Target, a Rap1a immunity protein domain-containing protein from Colwellia: MRNIFLTIISFSLFISSASASYIDGNLLKSMSVAPVSENAHLQFVGYVVGVIDSNKQNNLCVDVPPNELTPLLDIVINYLANNPEKLNASGSDLIVEALIPKYSCTFTPKS

Starting design, an 84-residue minibinder: SEEELRRLARRYERAERMVRRNQRIAARLERMLERVPPGSERGNMLLWMLFRANGKAQYYLERMQRFAREYERVAAELAAAASS

Backbone model:
Amino acid sequence: MRNIFLTIISFSLFISSASASYIDGNLLKSMSVAPVSENAHLQFVGYVVGVIDSNKQNNLCVDVPPNELTPLLDIVINYLANNPEKLNASGSDLIVEALIPKYSCTFTPKS
Amino acid sequence: SEEELRRLARRYERAERMVRRNQRIAARLERMLERVPPGSERGNMLLWMLFRANGKAQYYLERMQRFAREYERVAAELAAAASS
Repeated sequence: MRNIFLTIISFSLFISSASASYIDGNLLKSMSVAPVSENAHLQFVGYVVGVIDSNKQNNLCVDVPPNELTPLLDIVINYLANNPEKLNASGSDLIVEALIPKYSCTFTPKS
Repeated sequence: SEEELRRLARRYERAERMVRRNQRIAARLERMLERVPPGSERGNMLLWMLFRANGKAQYYLERMQRFAREYERVAAELAAAASS
């Protein structure tokens, strides 16, 4: 995982959207369905939080407290389960797509 | 405008720095994970932080592409205006 991640990041400046993401939807989905007690599910949670944290106030208006992440995670989990044809896309793109219908910032200061 | 090009260049550079920062954080976390028992409480915390850093890096890579495309669009508009 580490070597794949570093390799993908090194190539992102050259058309990374054309090749592959270091975490695509297939890997993200497999982490999302792992038992809650397993490291893979913790990896899923951390990754989703990282994407949300980086999207704050730009594309997503997420105002849920950090200790109430379950609704957000459920939205992402259901999106991945219901859109298997999209799983070759980047994991971060899929997380944003899943959350935009309910949490987008659409030129309005209030949701 | 020339100011828009400078603004887009600064945003691109900031996104690139965020990518490199999060890649370095991820690399450090992977090294720390080698010394921690799998499934331990500390190991789970480090894994969470690693994948948070991965998510941030991937997000900023996408933003770099967006700023580069917008930079090229604005530059082309300026070139067209100068030749007319």

The site considered here comprised helical target residues between I4 and I15 and between L42 and N55, along with L69, S92, D93 and the loop residues A20 to I23 and S90. All structures and binding outcomes were computational estimates, and none was measured. The starting design, which could not be placed reliably on the target, served as the first lead. Substitutions always refer to the binder.

## Variant 1: W48A

W48A lowered predicted affinity. It cut a large aromatic side chain in the binder's second helix down to a methyl group. Neither version had a dependable binding mode, so contacts could not explain the drop.

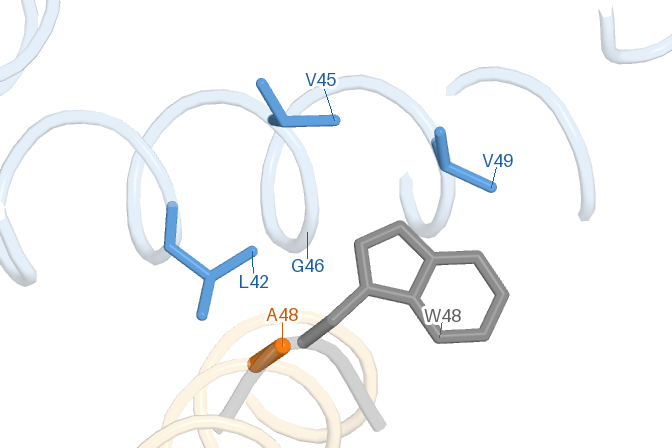
W48A beside target L42, V45, G46 and V49, with the old side chain gray, the new one orange and target residues blue. Here and below, any dashes link polar atoms that lie close in one sampled model; the discussion ignores those that don't recur across predictions.

## Variant 2: W48L/G55M

The calculation disfavored W48L/G55M. The pair made position 48 smaller and added a long side chain at 55, in the same helix. Placement remained uncertain, and the two effects could not be separated.

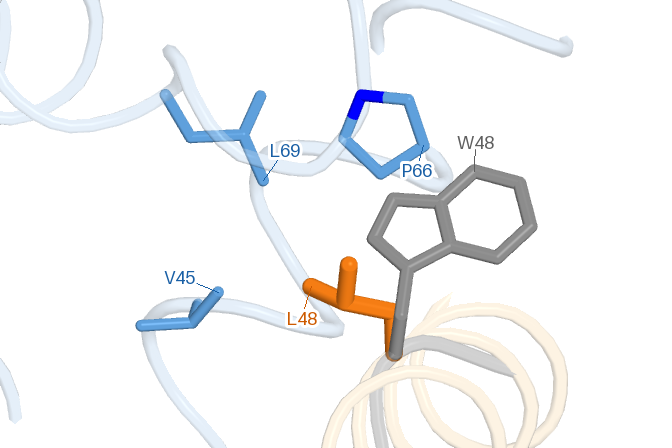
W48L with target V45, P66 and L69, the old binder laid onto the new pose.

## Variant 3: W48F/F51Y

With W48F/F51Y, predicted affinity rose sharply, and this variant became the current lead. A well-defined complex emerged, with binder F48 against target L42, V45, G46 and V49, and binder Y51 against L42, Q43 and G46. Target G46 has no side chain, so it plausibly left a shallow surface, edged by aliphatic residues, on which rings could rest. Neither substitution could be credited alone.

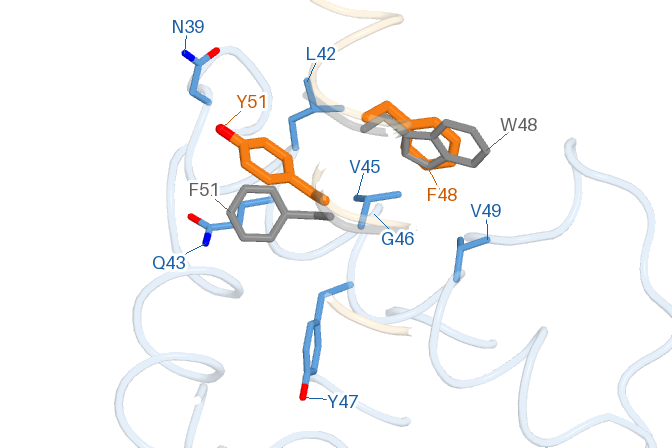
W48F/F51Y with target L42, Q43, V45, G46 and V49.

## Variant 4: F48A/Y60N

F48A/Y60N was strongly disfavored by the calculation. In the current lead, F48 covered the hydrophobic patch around target V45 and V49, while Y60 rested on target S54. With both rings gone the binder lost its defined placement, probably from burying too little surface, though either change might have been responsible.

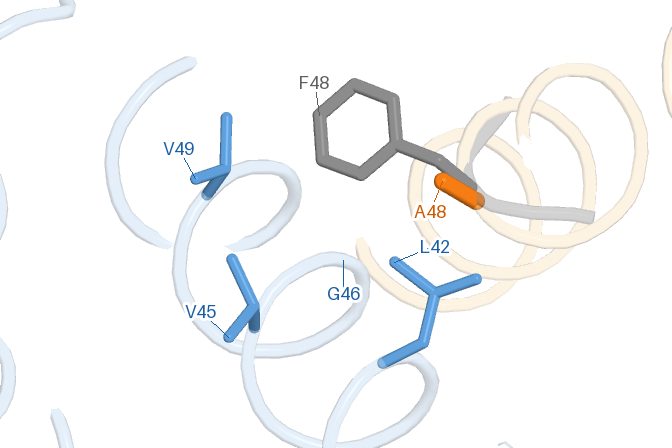
F48A, laid onto the earlier design's pose, with target L42, V45, G46 and V49.

## Variant 5: F48S/R66E

Predicted affinity fell steeply for F48S/R66E, and no reliable complex remained. Serine offered a small polar group to the patch F48 had covered. Glutamate put a negative charge where R66 had formed a salt bridge with target D93. Both were plausible causes.

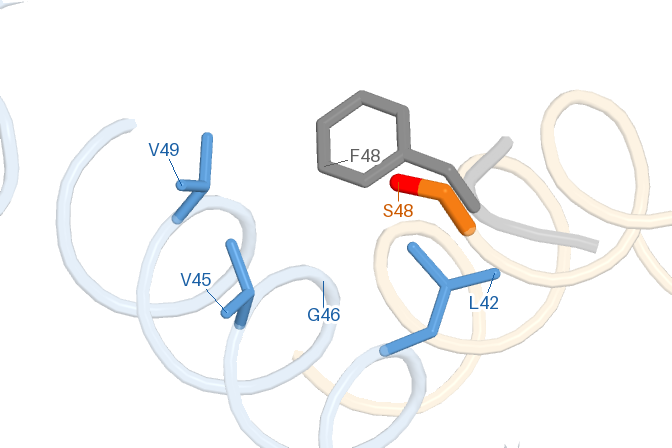
F48S with target L42, V45, G46 and V49.

## Variant 6: A9S/E13Q

A9S/E13Q left predicted affinity about the same and was not kept. Both positions lay in the binder's first helix. Position 9 made no consistent contact either way, and E13 had only grazed target F5, so losing that contact appeared to cost little.

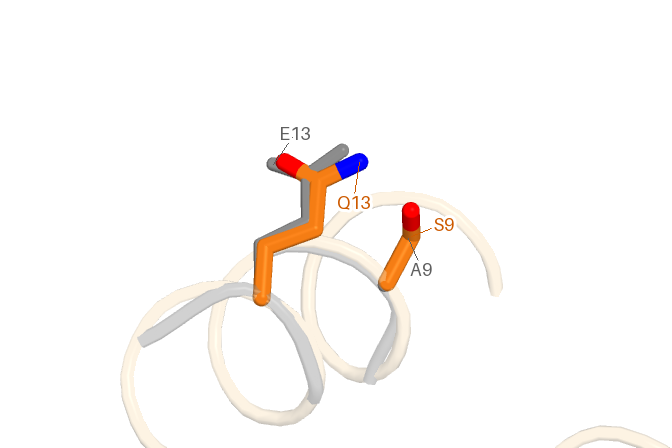
A9S/E13Q, the old binder laid onto the new pose, with no target residue close enough to draw.

## Variant 7: N54G

The calculation favored N54G, which was carried into the current lead. Binder N54 had made no persistent contact, and G54 only brushed target Y47. Removing the side chain may have let the helices approach more comfortably, despite glycine's usual cost to helix stability, but the contacts did not establish a reason.

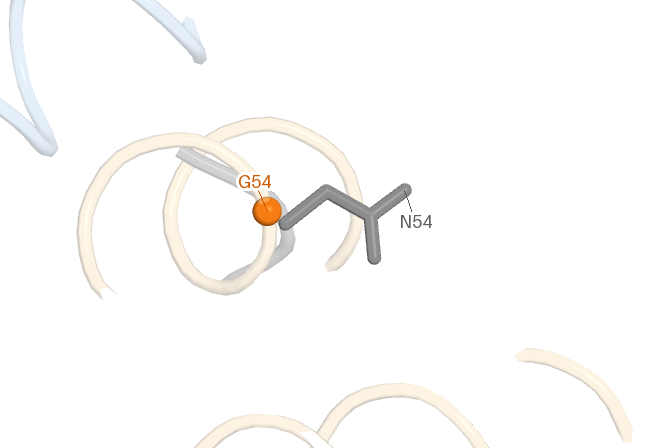
N54G, with no target residue close enough to draw.

## Variant 8: R52K

Predicted affinity fell with R52K. Binder R52 lay along target G46, V49 and G50, whereas lysine reached only G46 and V49. Since the positive charge was preserved, arginine's longer reach and flat guanidinium group probably suited this glycine-rich helix face better.

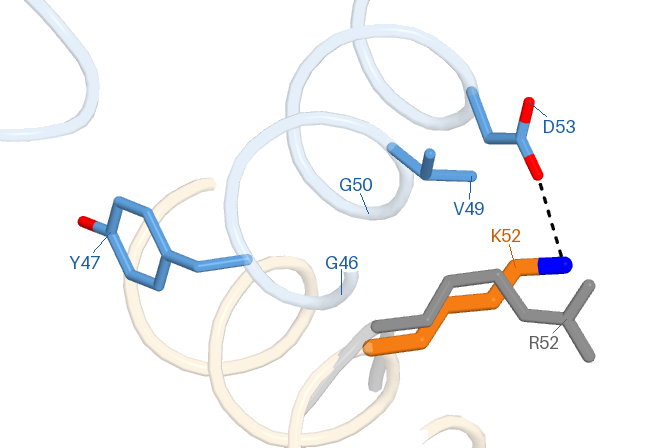
R52K with target G46, V49, G50 and D53.

## Variant 9: L61A

L61A made little difference to predicted affinity, and leucine was retained. Neither side chain engaged the target consistently in this pose, which fitted the neutral result.

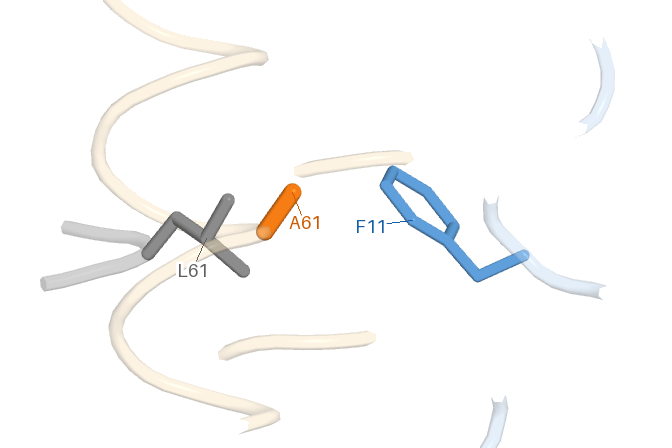
L61A with target F11.

## Variant 10: G55I

G55I brought a large fall in predicted affinity. Binder G55 had been in light contact with target Y47, G50 and V51, and with isoleucine the complex was no longer well defined. A branched side chain probably could not fit where the two helices passed so closely.

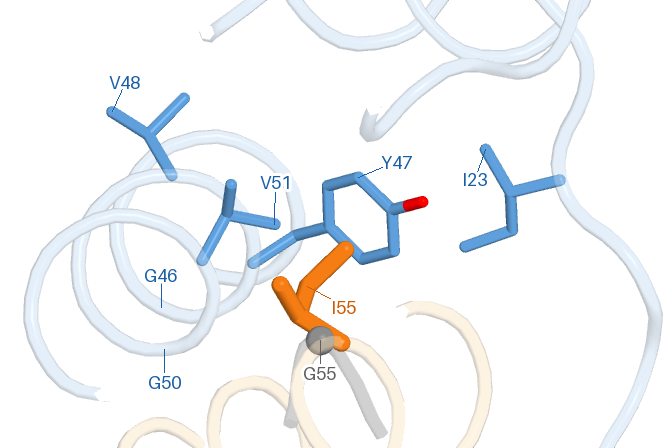
G55I, laid onto the earlier design's pose, with target G46, Y47, G50 and V51.

## Variant 11: L47I/Y51L

L47I/Y51L was favored by the calculation and became the current lead. The binder adopted a different pose. Position 47 moved from target L42 to I4, while position 51 kept L42 but gave up Q43 and G46. Both aliphatic side chains thus had aliphatic partners, and binder L61 now met target I15. The gain may have come from the rearranged interface as a whole.

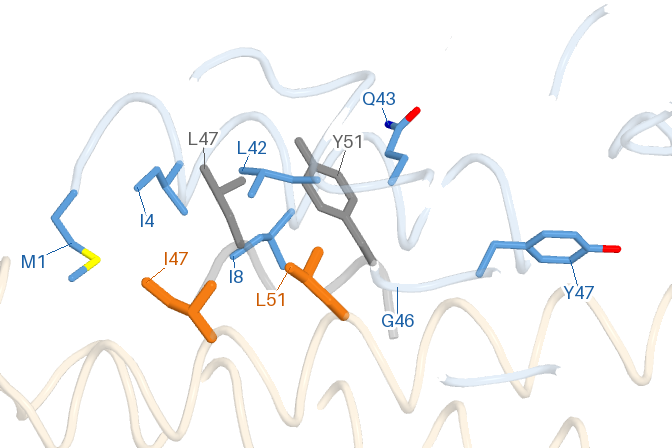
L47I/Y51L with target I4, L42, Q43 and G46.

## Variant 12: E34Y/L61I

For E34Y/L61I, predicted affinity dropped markedly. Position 34, in the first helix, went from no regular contact to a marginal one with target F5. In the second helix, I61 lost the contact L61 had made with target I15. Isoleucine's branching near the backbone may have spoiled that fit, though E34Y could also have contributed.

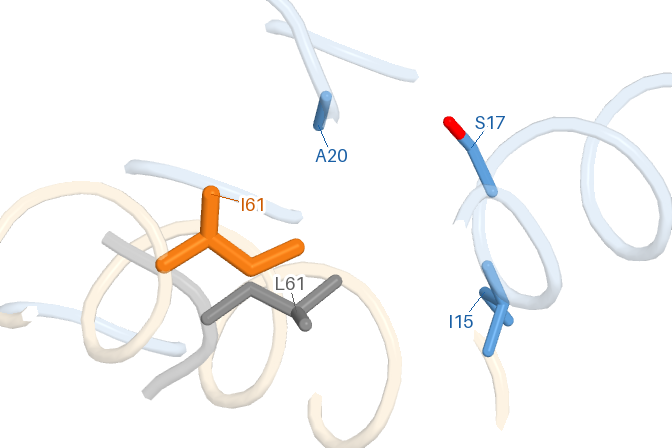
L61I with target I15, S17 and A20.

## Variant 13: F48L/L51Y

The calculation strongly disfavored F48L/L51Y. Binder F48 had sat against target V49, but L48 only skimmed L42, V45 and G46. Position 51 traded L42 for M31, Q43 and G46, and the pose shifted.

Binder R52 gained a salt bridge to target D53, and E62 a hydrogen bond to S92. However, binder K56 lost its packing and salt bridge with D53, and Y59 left V51. The new polar contacts apparently did not compensate.

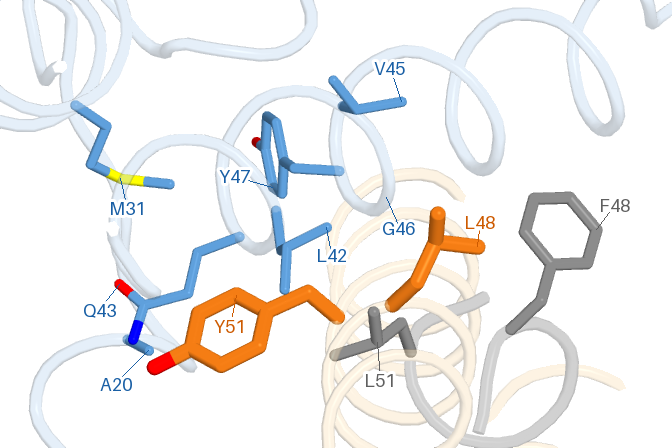
F48L/L51Y with target M31, L42, Q43, V45 and G46.

## Variant 14: L51Y

L51Y alone lowered predicted affinity. Tyrosine left target L42 for I23, M31, Q43 and G46, again shifting the binder. Binder N44 and I47 picked up L42 and F48 picked up V45, but K56 again lost D53 and Y59 lost V51.

With I47 present, leucine was therefore preferred at 51, probably because the larger ring displaced contacts farther along the helix. The milder decline than in variant 13 suggested that F48L had carried a cost of its own.

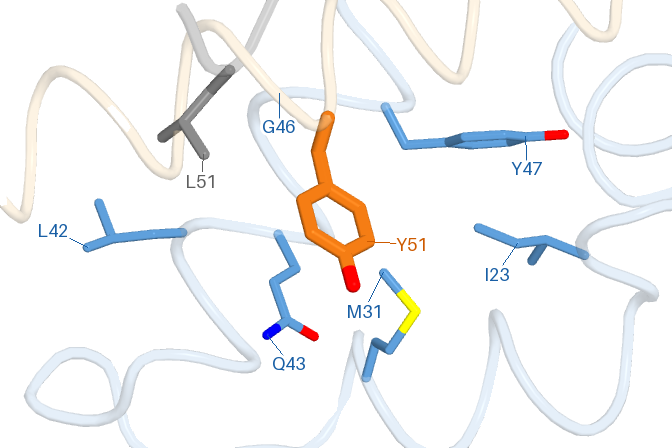
L51Y with target I23, M31, L42, Q43 and G46.

## Variant 15: L51E

Predicted affinity fell heavily with L51E, and the binder could no longer be placed reliably. L51 had made a hydrophobic contact with target L42. A carboxylate there would probably have shed water without finding a compensating partner.

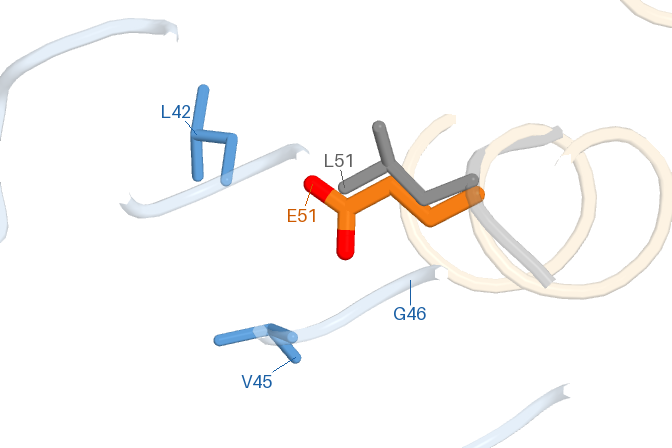
L51E, laid onto the earlier design's pose, with target L42, V45 and G46.

## Variant 16: G55I/R69I

G55I/R69I was heavily disfavored by the calculation. Binder G55 had lightly contacted target F11, G46, Y47 and G50, and R69 had grazed Y22. The variant had no dependable pose. Because G55I alone had done the same in variant 10, crowding at 55 was the likelier cause.

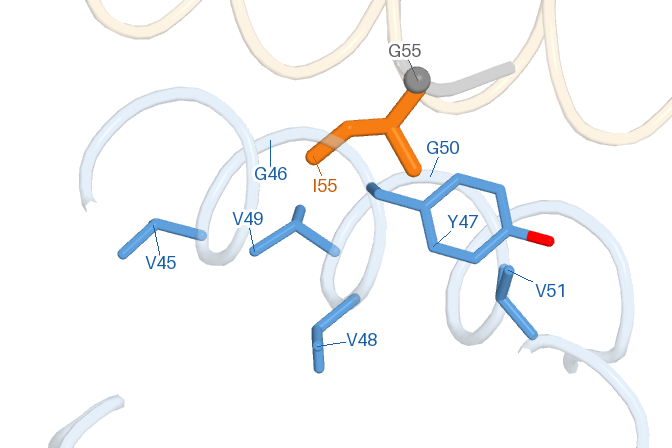
G55I, laid onto the earlier design's pose, with target G46, Y47 and G50.

## Variant 17: A75R

With A75R, predicted affinity held roughly level, and the current lead stood. This position, late in the second helix, made no lasting target contact with either residue, so the added charge probably faced solvent.

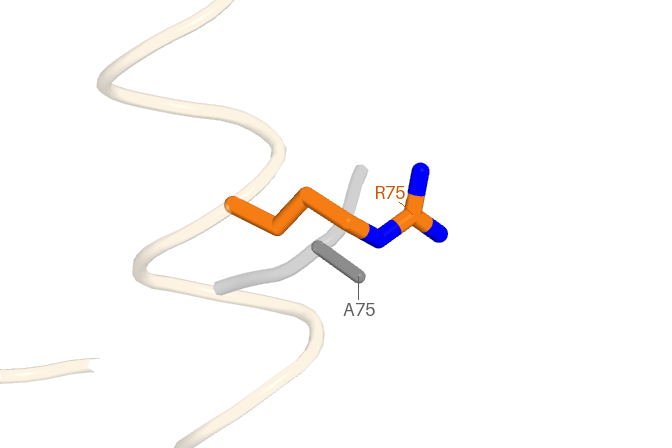
A75R, with no target residue close enough to draw.

## Variant 18: E34W/L61F

E34W/L61F reduced predicted affinity greatly. Position 34 stayed clear of the target, F61 lost leucine's contact with target I15, and the binder took a different pose. As in variant 12, an aromatic residue at 34 accompanied the loss of L61, so the cause could not be assigned to one position.

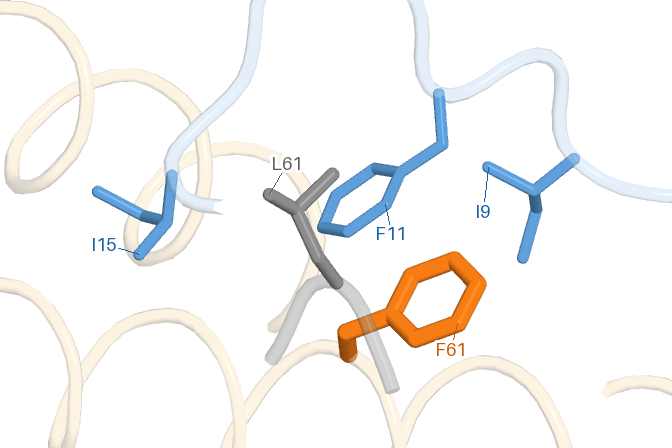
L61F with target I9, F11 and I15.

## The final design and the target's preferences

The best design was variant 11, carrying L47I/W48F/F51L/N54G relative to the start: SEEELRRLARRYERAERMVRRNQRIAARLERMLERVPPGSERGNMLIFMLLRAGGKAQYYLERMQRFAREYERVAAELAAAASS

Its predicted affinity was far above that of the starting design, and its interface was modelled with confidence.

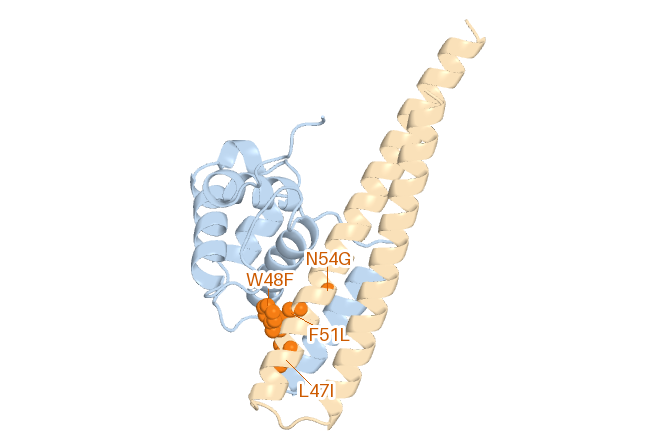
The final complex, with the target pale blue, the binder pale orange and side chains that differ from the start as orange spheres.

The predictions favored an interface carried by the binder's second helix. Its hydrophobic contacts paired binder I47 with target I4, F48 with V49, L50 with I8, L51 with L42, and L61 with I15. Phenylalanine at 48 and leucine at 51 were the best-supported choices. Beside the target's glycine-rich helix, the calculation preferred arginine to lysine at 52, and glycine at both 54 and 55.

Polar and aromatic residues completed the modelled interface, although they were not tested individually. Binder K56 and R66 formed salt bridges with target D53 and D93, and R66 also hydrogen bonded to S90. Binder Q58 lay against target I15, I23 and Y47, and E62 hydrogen bonded to Y47 and the I23 backbone. Binder Y59 covered target V51, S54 and S92 and hydrogen bonded to N55, while Y60 rested on S54.

The predictions argued against bulk at 55, a negative charge at 51, and tyrosine at 51 alongside I47. Variants that replaced F48 with something smaller, or changed L61 together with E34, were also disfavored. Substitutions away from the interface, at 9, 13 and 75, offered no predicted gain.